The binder covers a patch of helices and loops on a calponin-homology (CH) domain-containing protein from Bilateria, where basic and polar side chains lie beside an exposed tryptophan.

Target: MIQATMKTTSPALGVCAVVFLTTCSDLSFEKKDPLASLVKGGGSKRNALLKWCQNKTMGYKGIDITNFSSSWNDGLAFCALLHTYLGDKIPYDQLDSKDKRRNFSIAFEAAESAGIPSTLNVNELICLERPDWQSIMTYVTSIYKHFET

Starting binder: NRRRLFRILKRLIYRRYRRRLREIMREARRNGESSKKVMDKMDNLEEDFQMEMEELMEDYEAAQ

Predicted structure:
């Protein structure tokens, strides 16, 4: 498995990566990870959570969740996701993608009423076309943890 | 050798990132995709790459 031979063994190196990562995980002290059940088929927790968001919000108009940054910059994705659990608090059919402040406020207030702490700042979000993806993913993980674990 | 395997896996993640970037740009040119659609694909690619690297680092450190 020398560096010079990697160009000719691409599929085999993929298998080696999976075996190595699995073995390393078996040797570690486990942290409780709220996303663990989403990742049991392999792959990253980010990709698993993204897929969950897409499946959960299937059929909602005005959104296209393909990342944890620009897909969330008008607040509608938060509203759609939370509407699946808190529909009585979120008037999704009346929302406008251009009123970002209202969308974020409705989503975060609904989530907070259900016990999900507000970790995102509306005043910062409305100014960002590409908000910080790790902050968005952390908040969405707390939604998943609250309703699905 | 765990250190050597770690370096190999890291390099493979970088190669995959570069390949996916080229594919995004090629598709954008072929299909005349909007700046917004390209930006969304770039955000997804960057997030996936950073997450893969973080998970590799965590697994390597846990195995130490």
């Amino acid at each position: 498995m020398i560096q010079a031979t990697m160009k000719t063994t691409s599929p085999a190196l993929g298998v080696c990566a999976v075996v190595f990562l699995t073995t390393c995980s078996d040797l570690s002290f486990e942290k409780k990870d709220p996303l663990a059940s989403l990742v049991k088929g392999g792959g990253s927790k980010r990709n698993a959570l993204l897929k969950w968001c897409q499946n959960k919000t299937m059929g909602y108009k005005g959104i296209d969740i393909t990342n944890f940054s620009s897909s969330w910059n008008d607040g509608l994705a938060f509203c759609a996701l939370l509407h699946t659990y808190l529909g009585d608090k979120i008037p999704y059919d009346q929302l406008d993608s251009k009123d970002k402040r209202r969308n974020f406020s409705i989503a975060f207030e609904a989530a907070e009423s259900a016990g999900i702490p507000s970790t995102l700042n509306v005043n910062e979000l409305i100014c960002l076309e590409r908000p910080d993806w790790q902050s968005i993913m952390t908040y969405v993980t707390s939604i998943y943890k609250h309703f699905e674990t | 050798n765990r250190r050597r395997l770690f370096r190999i896996l890291k390099r493979l993640i970088y190669r995959r990132y570069r390949r996916r970037l080229r594919e995004i740009m090629r598709e954008a040119r072929r299909n005349g995709e909007s700046s917004k659609k390209v930006m969304d694909k770039m955000d997804n690619l960057e997030e996936d790459f950073q997450m893969e690297m973080e998970e590799l680092m965590e697994d390597y450190e846990a195995a130490q």

The binder has two helices and initially touches the target through the second. All structures and binding outcomes here are computed, and only experiments could confirm them. Each trial is compared with the reference, the best design so far.

## Trial 1

Binder R4, L9, R15 and D59 have no steady target contacts. What does R4L + L9W + R15Y + D59Q do?

Result: Predicted binding is reduced. The binder shifts, W9 packs against target A17, and Q59 against target F20 and C24. These added contacts do not explain the loss.

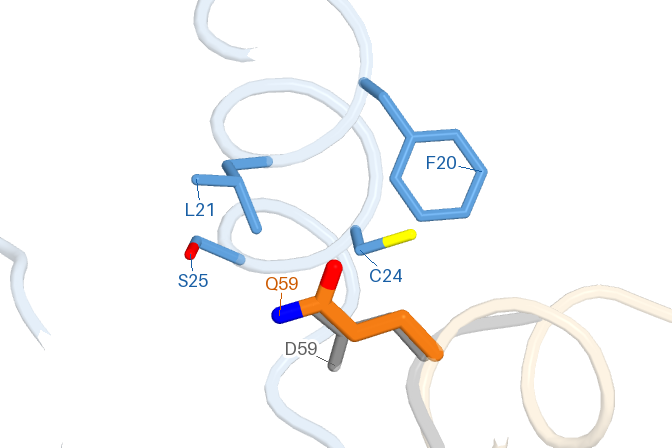
D59Q near target F20, L21 and C24, with the old side chain gray, the new one orange and target residues blue. Dashes in these pictures mark polar contacts in a single prediction; the text goes by what most predictions agree on, which may be fewer bonds.

## Trial 2

How does L12V + R15E fare, at two first-helix positions without steady target contacts?

Result: Predicted binding is essentially unchanged. The pose shifts, but neither new residue engages the target, which probably explains why even a charge reversal is tolerated.

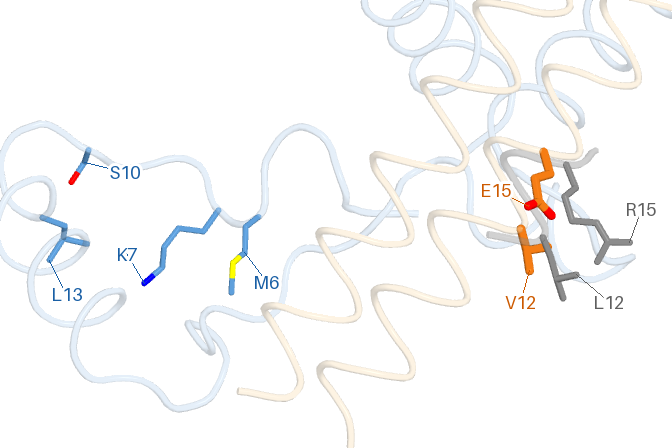
L12V + R15E with target M6, K7, S10 and L13.

## Trial 3

Binder E47 forms a salt bridge with target R46, hydrogen-bonds to the backbone of F68 and S69, and packs against N67 and W133. I8, L9 and D59 lack steady contacts. What follows from I8T + L9E + E47P + D59E?

Result: The variant badly underperforms in silico, with no reliable pose. Proline removes the carboxylate and may kink the helix, though the other substitutions could contribute.

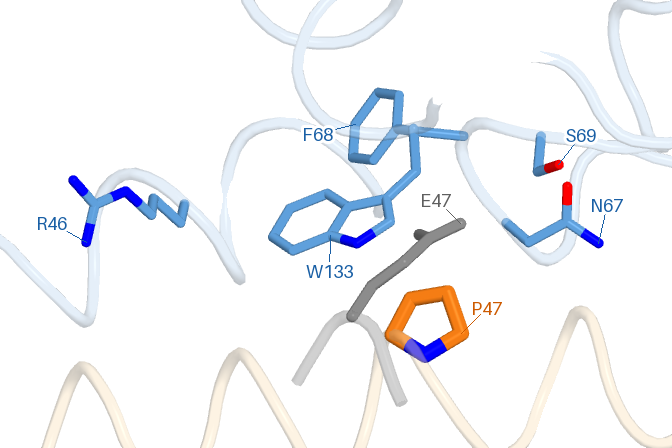
E47P beside target R46, F68, S69 and W133.

## Trial 4

R4K + L5P + E47D + E54K changes two noncontacting residues, the glutamate paired with target R46, and another that hydrogen-bonds to target Q134. What happens?

Result: Predicted binding falls sharply, and the binder cannot be placed with confidence. A shorter acid, a reversed charge and a helix-breaking proline are all plausible causes.

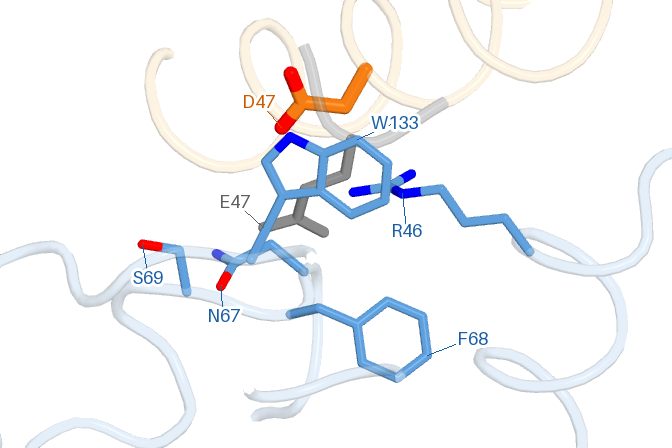
E47D beside target R46, F68, S69 and W133.

## Trial 5

Binder D40 hydrogen-bonds to target N67 and S70, D48 to target N47, and E54 to target Q134, while R15 has no steady partner. How does R15L + D40S + D48P + E54R compare?

Result: It performs far worse in silico and yields no dependable pose. Three hydrogen-bonding acids disappear together, and proline may distort the contact helix.

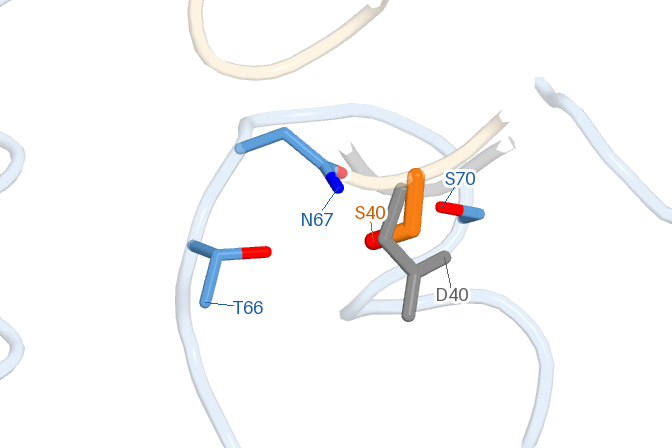
D40S with target T66, N67 and S70.

## Trial 6

Binder Q50 hydrogen-bonds to and packs against target W133, and M51 rests on target K45, R46, W133 and M137. D59 and A62 lack steady contacts. What does Q50V + M51Q + D59Q + A62Y do?

Result: Predicted binding is greatly reduced, leaving the pose uncertain. Valine cannot supply the side-chain hydrogen bond, and polar glutamine probably suits the greasy W133 and M137 surface poorly.

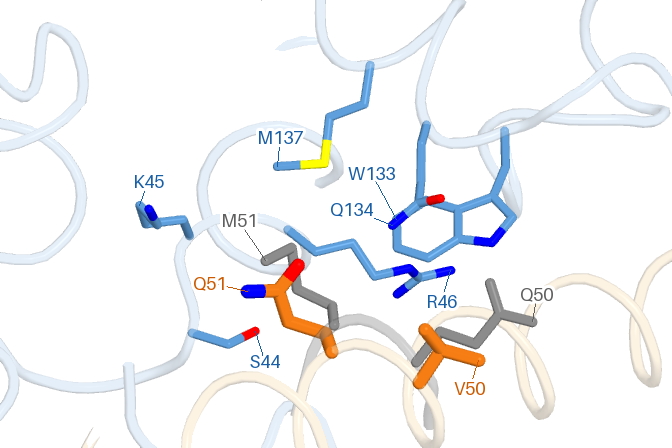
Q50V + M51Q near target K45, R46, W133 and M137.

## Trial 7

Neither binder L12 nor L56 steadily touches the target. What is the effect of L12F + L56E?

Result: The variant roughly matches the reference in silico. Despite a shifted pose, both positions stay out of the interface, so their chemistry seems to matter little.

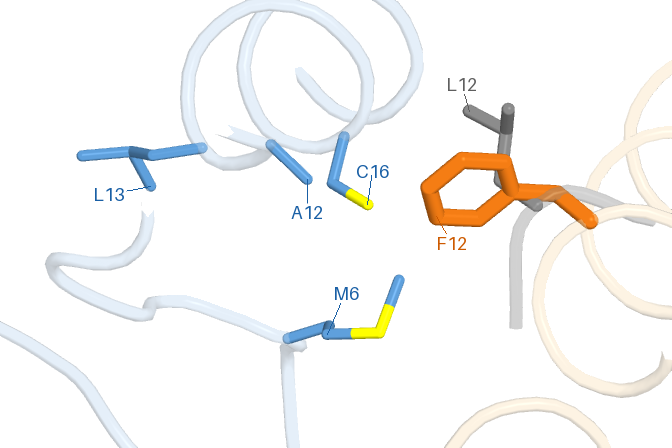
L12F with target M6, A12, L13 and C16.

## Trial 8

What about I8Q + D59F, again at binder positions without steady contacts?

Result: Predicted binding stays about level. Q8 packs against target T8, and F59 against target F20 and C24. As the binder shifts, its E55 loses a hydrogen bond to the target K45 backbone, possibly offsetting the new packing.

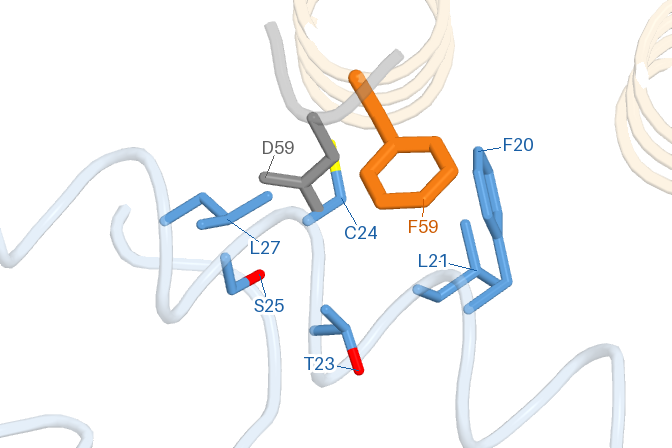
D59F near target F20, L21 and C24.

## Trial 9

Binder N44 hydrogen-bonds to target R46, D40 to target N67 and S70, and E54 to target Q134. I8 has no steady contact. How does I8L + D40I + N44M + E54R fare?

Result: Predicted binding is much reduced, and no trustworthy pose emerges. Nonpolar side chains probably leave the polar target loop unsatisfied, although E54R could also be responsible.

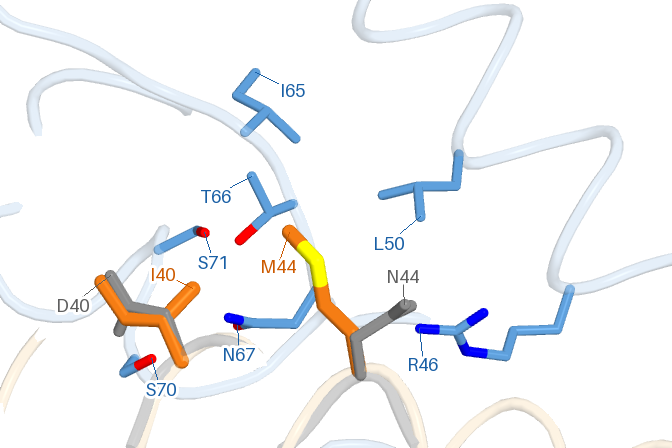
D40I + N44M near target R46, T66, N67 and S70.

## Trial 10

R4Q + E47D alters one noncontacting residue and shortens the acid that links target R46 to the F68 and S69 backbone. What happens?

Result: The variant heavily underperforms in silico, without a credible pose. E47D is the likelier cause: aspartate keeps the charge but, being one carbon shorter, may not reach both partners.

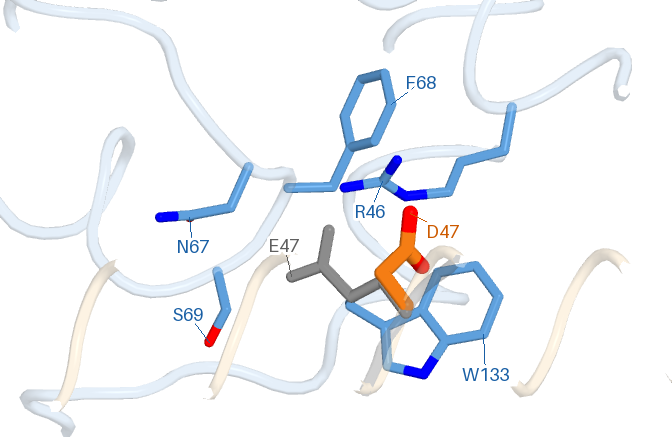
E47D with target R46, N67, F68 and S69.

## Trial 11

Binder M39 packs against target E129 and R130, and M51 against target K45, R46, W133 and M137. What does M39Q + M51F do?

Result: Predicted binding is improved, and this variant becomes the reference. F51 keeps the methionine's partners and adds target S44, while Q39 only grazes target R130. The pose shifts, and binder E55 loses its contacts with target S44 and K45. The aromatic ring plausibly fills this site better, though neither substitution is tested alone.

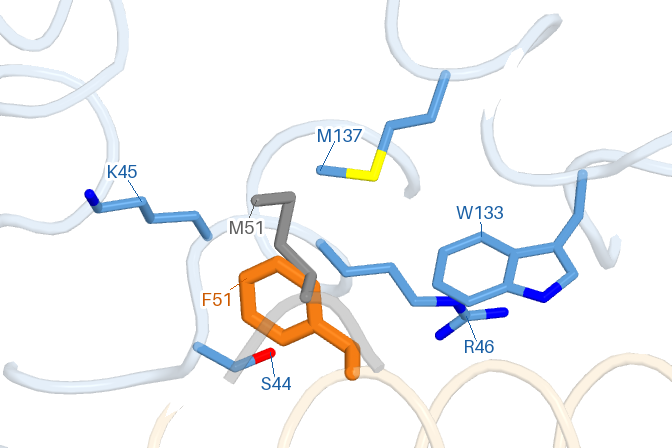
M51F among target S44, K45, R46, W133 and M137.

## Trial 12

Binder N44 touches target R46 and T66, E47 bridges target R46 and the loop, and F51 lies against target W133 and M137. L5 lacks steady contacts. What follows from L5M + N44Q + E47A + F51M?

Result: Predicted binding drops steeply, and the binder's placement is unresolved. Methionine 51 supported a pose earlier, so suspicion falls mainly on alanine, which cannot reproduce the glutamate's polar bonds.

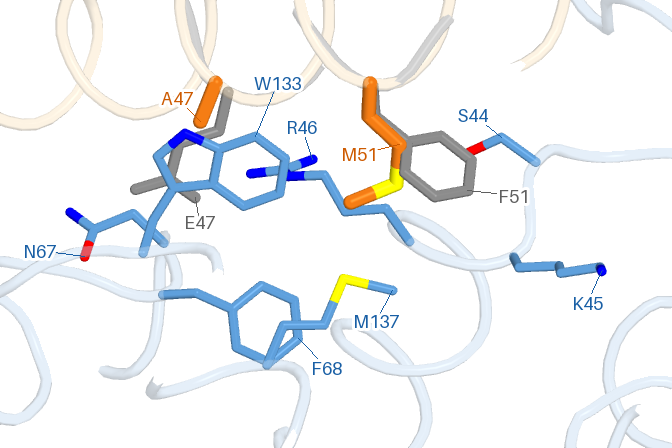
E47A + F51M near target R46, F68, W133 and M137.

## Trial 13

L5F + E47R + D48G + Q50T replaces noncontacting L5 and the binder's partners for target R46, N47 and W133. How does it compare?

Result: It falls far below the reference in silico, with no reliable pose. Arginine would face the like charge of target R46, while glycine and threonine may weaken both the helix and its contacts.

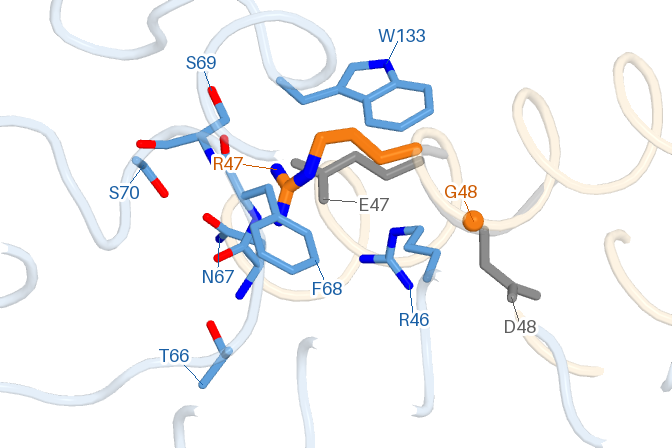
E47R + D48G near target R46, N67, F68 and W133.

## Trial 14

Binder Y14 and E52 have no steady target partners. What does Y14R + E52R do?

Result: Predicted binding is about the same, so the reference stands. In a shifted pose, R14 stays clear of the target and R52 merely brushes target S44 and N47, apparently too lightly to matter.

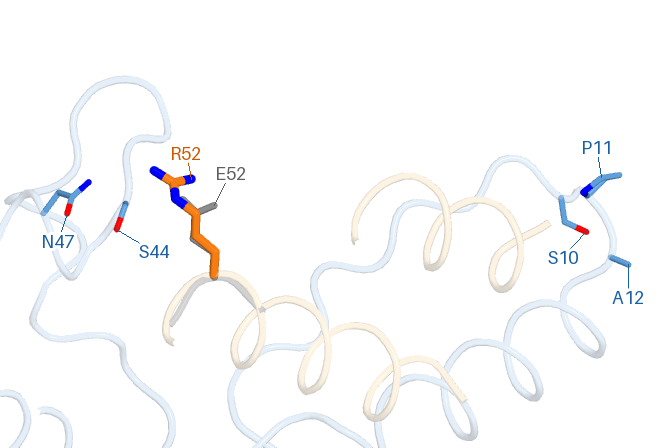
E52R near target S44 and N47.

## Trial 15

Binder D43 packs against target N67, hydrogen-bonds to S70 and forms a salt bridge with R130. R2, E52 and E61 lack steady contacts. How does R2A + D43E + E52R + E61L fare?

Result: It outperforms the reference in silico and replaces it, with all four substitutions carried forward. E43 keeps the bonds to target S70 and R130, adds a hydrogen bond to N67 and packs against R130. A2 and R52 make only glancing contacts, and L61 no steady ones. The shifted pose brings binder L5 onto target F20, while binder D40 and N44 each lose a hydrogen bond. Glutamate's longer reach may help, but the credit cannot be separated.

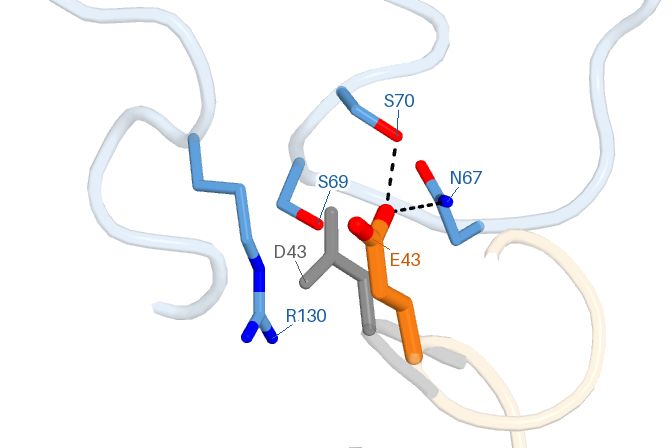
D43E with target N67, S69, S70 and R130.

## Trial 16

Binder E47 holds target R46 and the loop, and E54 bonds to target Q134. A2 and D59 skim target F20, with D59 also near L21 and C24. What does A2N + E47G + E54I + D59E do?

Result: Predicted binding is severely reduced, and the binder adopts a different pose. G47 scarcely meets target R46 and W133, I54 only grazes target Q134, and N2 and E59 have no steady contacts. Losing both glutamates' polar bonds is the likely cause.

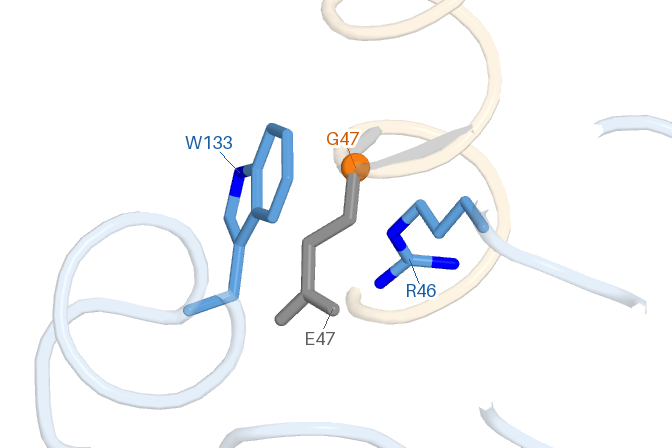
E47G with target R46 and W133.

## Trial 17

Binder N44 touches target R46 and T66, E47 pairs with target R46 and the loop, and E54 bonds to target Q134. R3 has no steady contact. What follows from R3L + N44S + E47Q + E54M?

Result: The variant underperforms by a wide margin in silico. S44 hydrogen-bonds to target R46 and T66. Q47 still bonds to target R46 and the F68 backbone, but loses the salt bridge and the bonds to S69. M54 hardly reaches target Q134, and the shifted pose takes binder L5 off target F20. Although binder E43 gains loop contacts, these seemingly cannot replace the lost glutamate interactions.

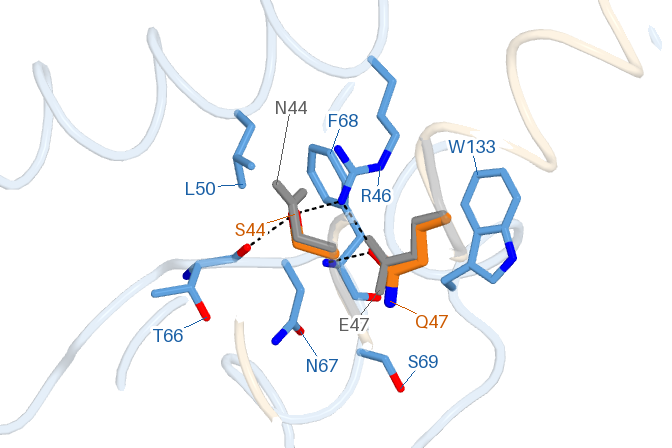
N44S + E47Q near target R46, T66, F68 and W133.

## What the predictions favor

The best design comes from trial 15 and carries R2A + M39Q + D43E + M51F + E52R + E61L. Its modelled interface is confident, and its predicted binding is much improved over the start.

Final binder: NARRLFRILKRLIYRRYRRRLREIMREARRNGESSKKVQDKMENLEEDFQFRMEELMEDYLAAQ

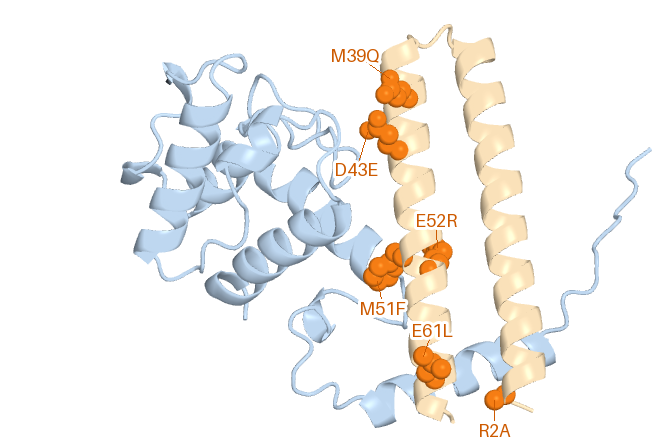
The final complex, with the target pale blue, the binder pale orange and the substituted side chains as orange spheres.

The predictions favor glutamate at binder position 47, with the charge and length to join target R46 to the F68 and S69 backbone. Every variant replacing it does far worse, although each carries other substitutions. Binder E43 and E46 supply acids for target R130, with E43 also bonding to target N67 and S70.

A large hydrophobic residue at binder position 51, phenylalanine in the best design, suits target W133 and M137. Around it, binder N44, D48, Q50 and E54 provide hydrogen bonds to target R46, N47, W133 and Q134, respectively. Binder L5, L9 and A63 add nonpolar packing on target F20, though extra contact with that patch does not guarantee a gain.

The predictions argue against shortening, neutralizing or reversing the acid at 47, putting proline in the contact helix, or replacing several polar partners at once.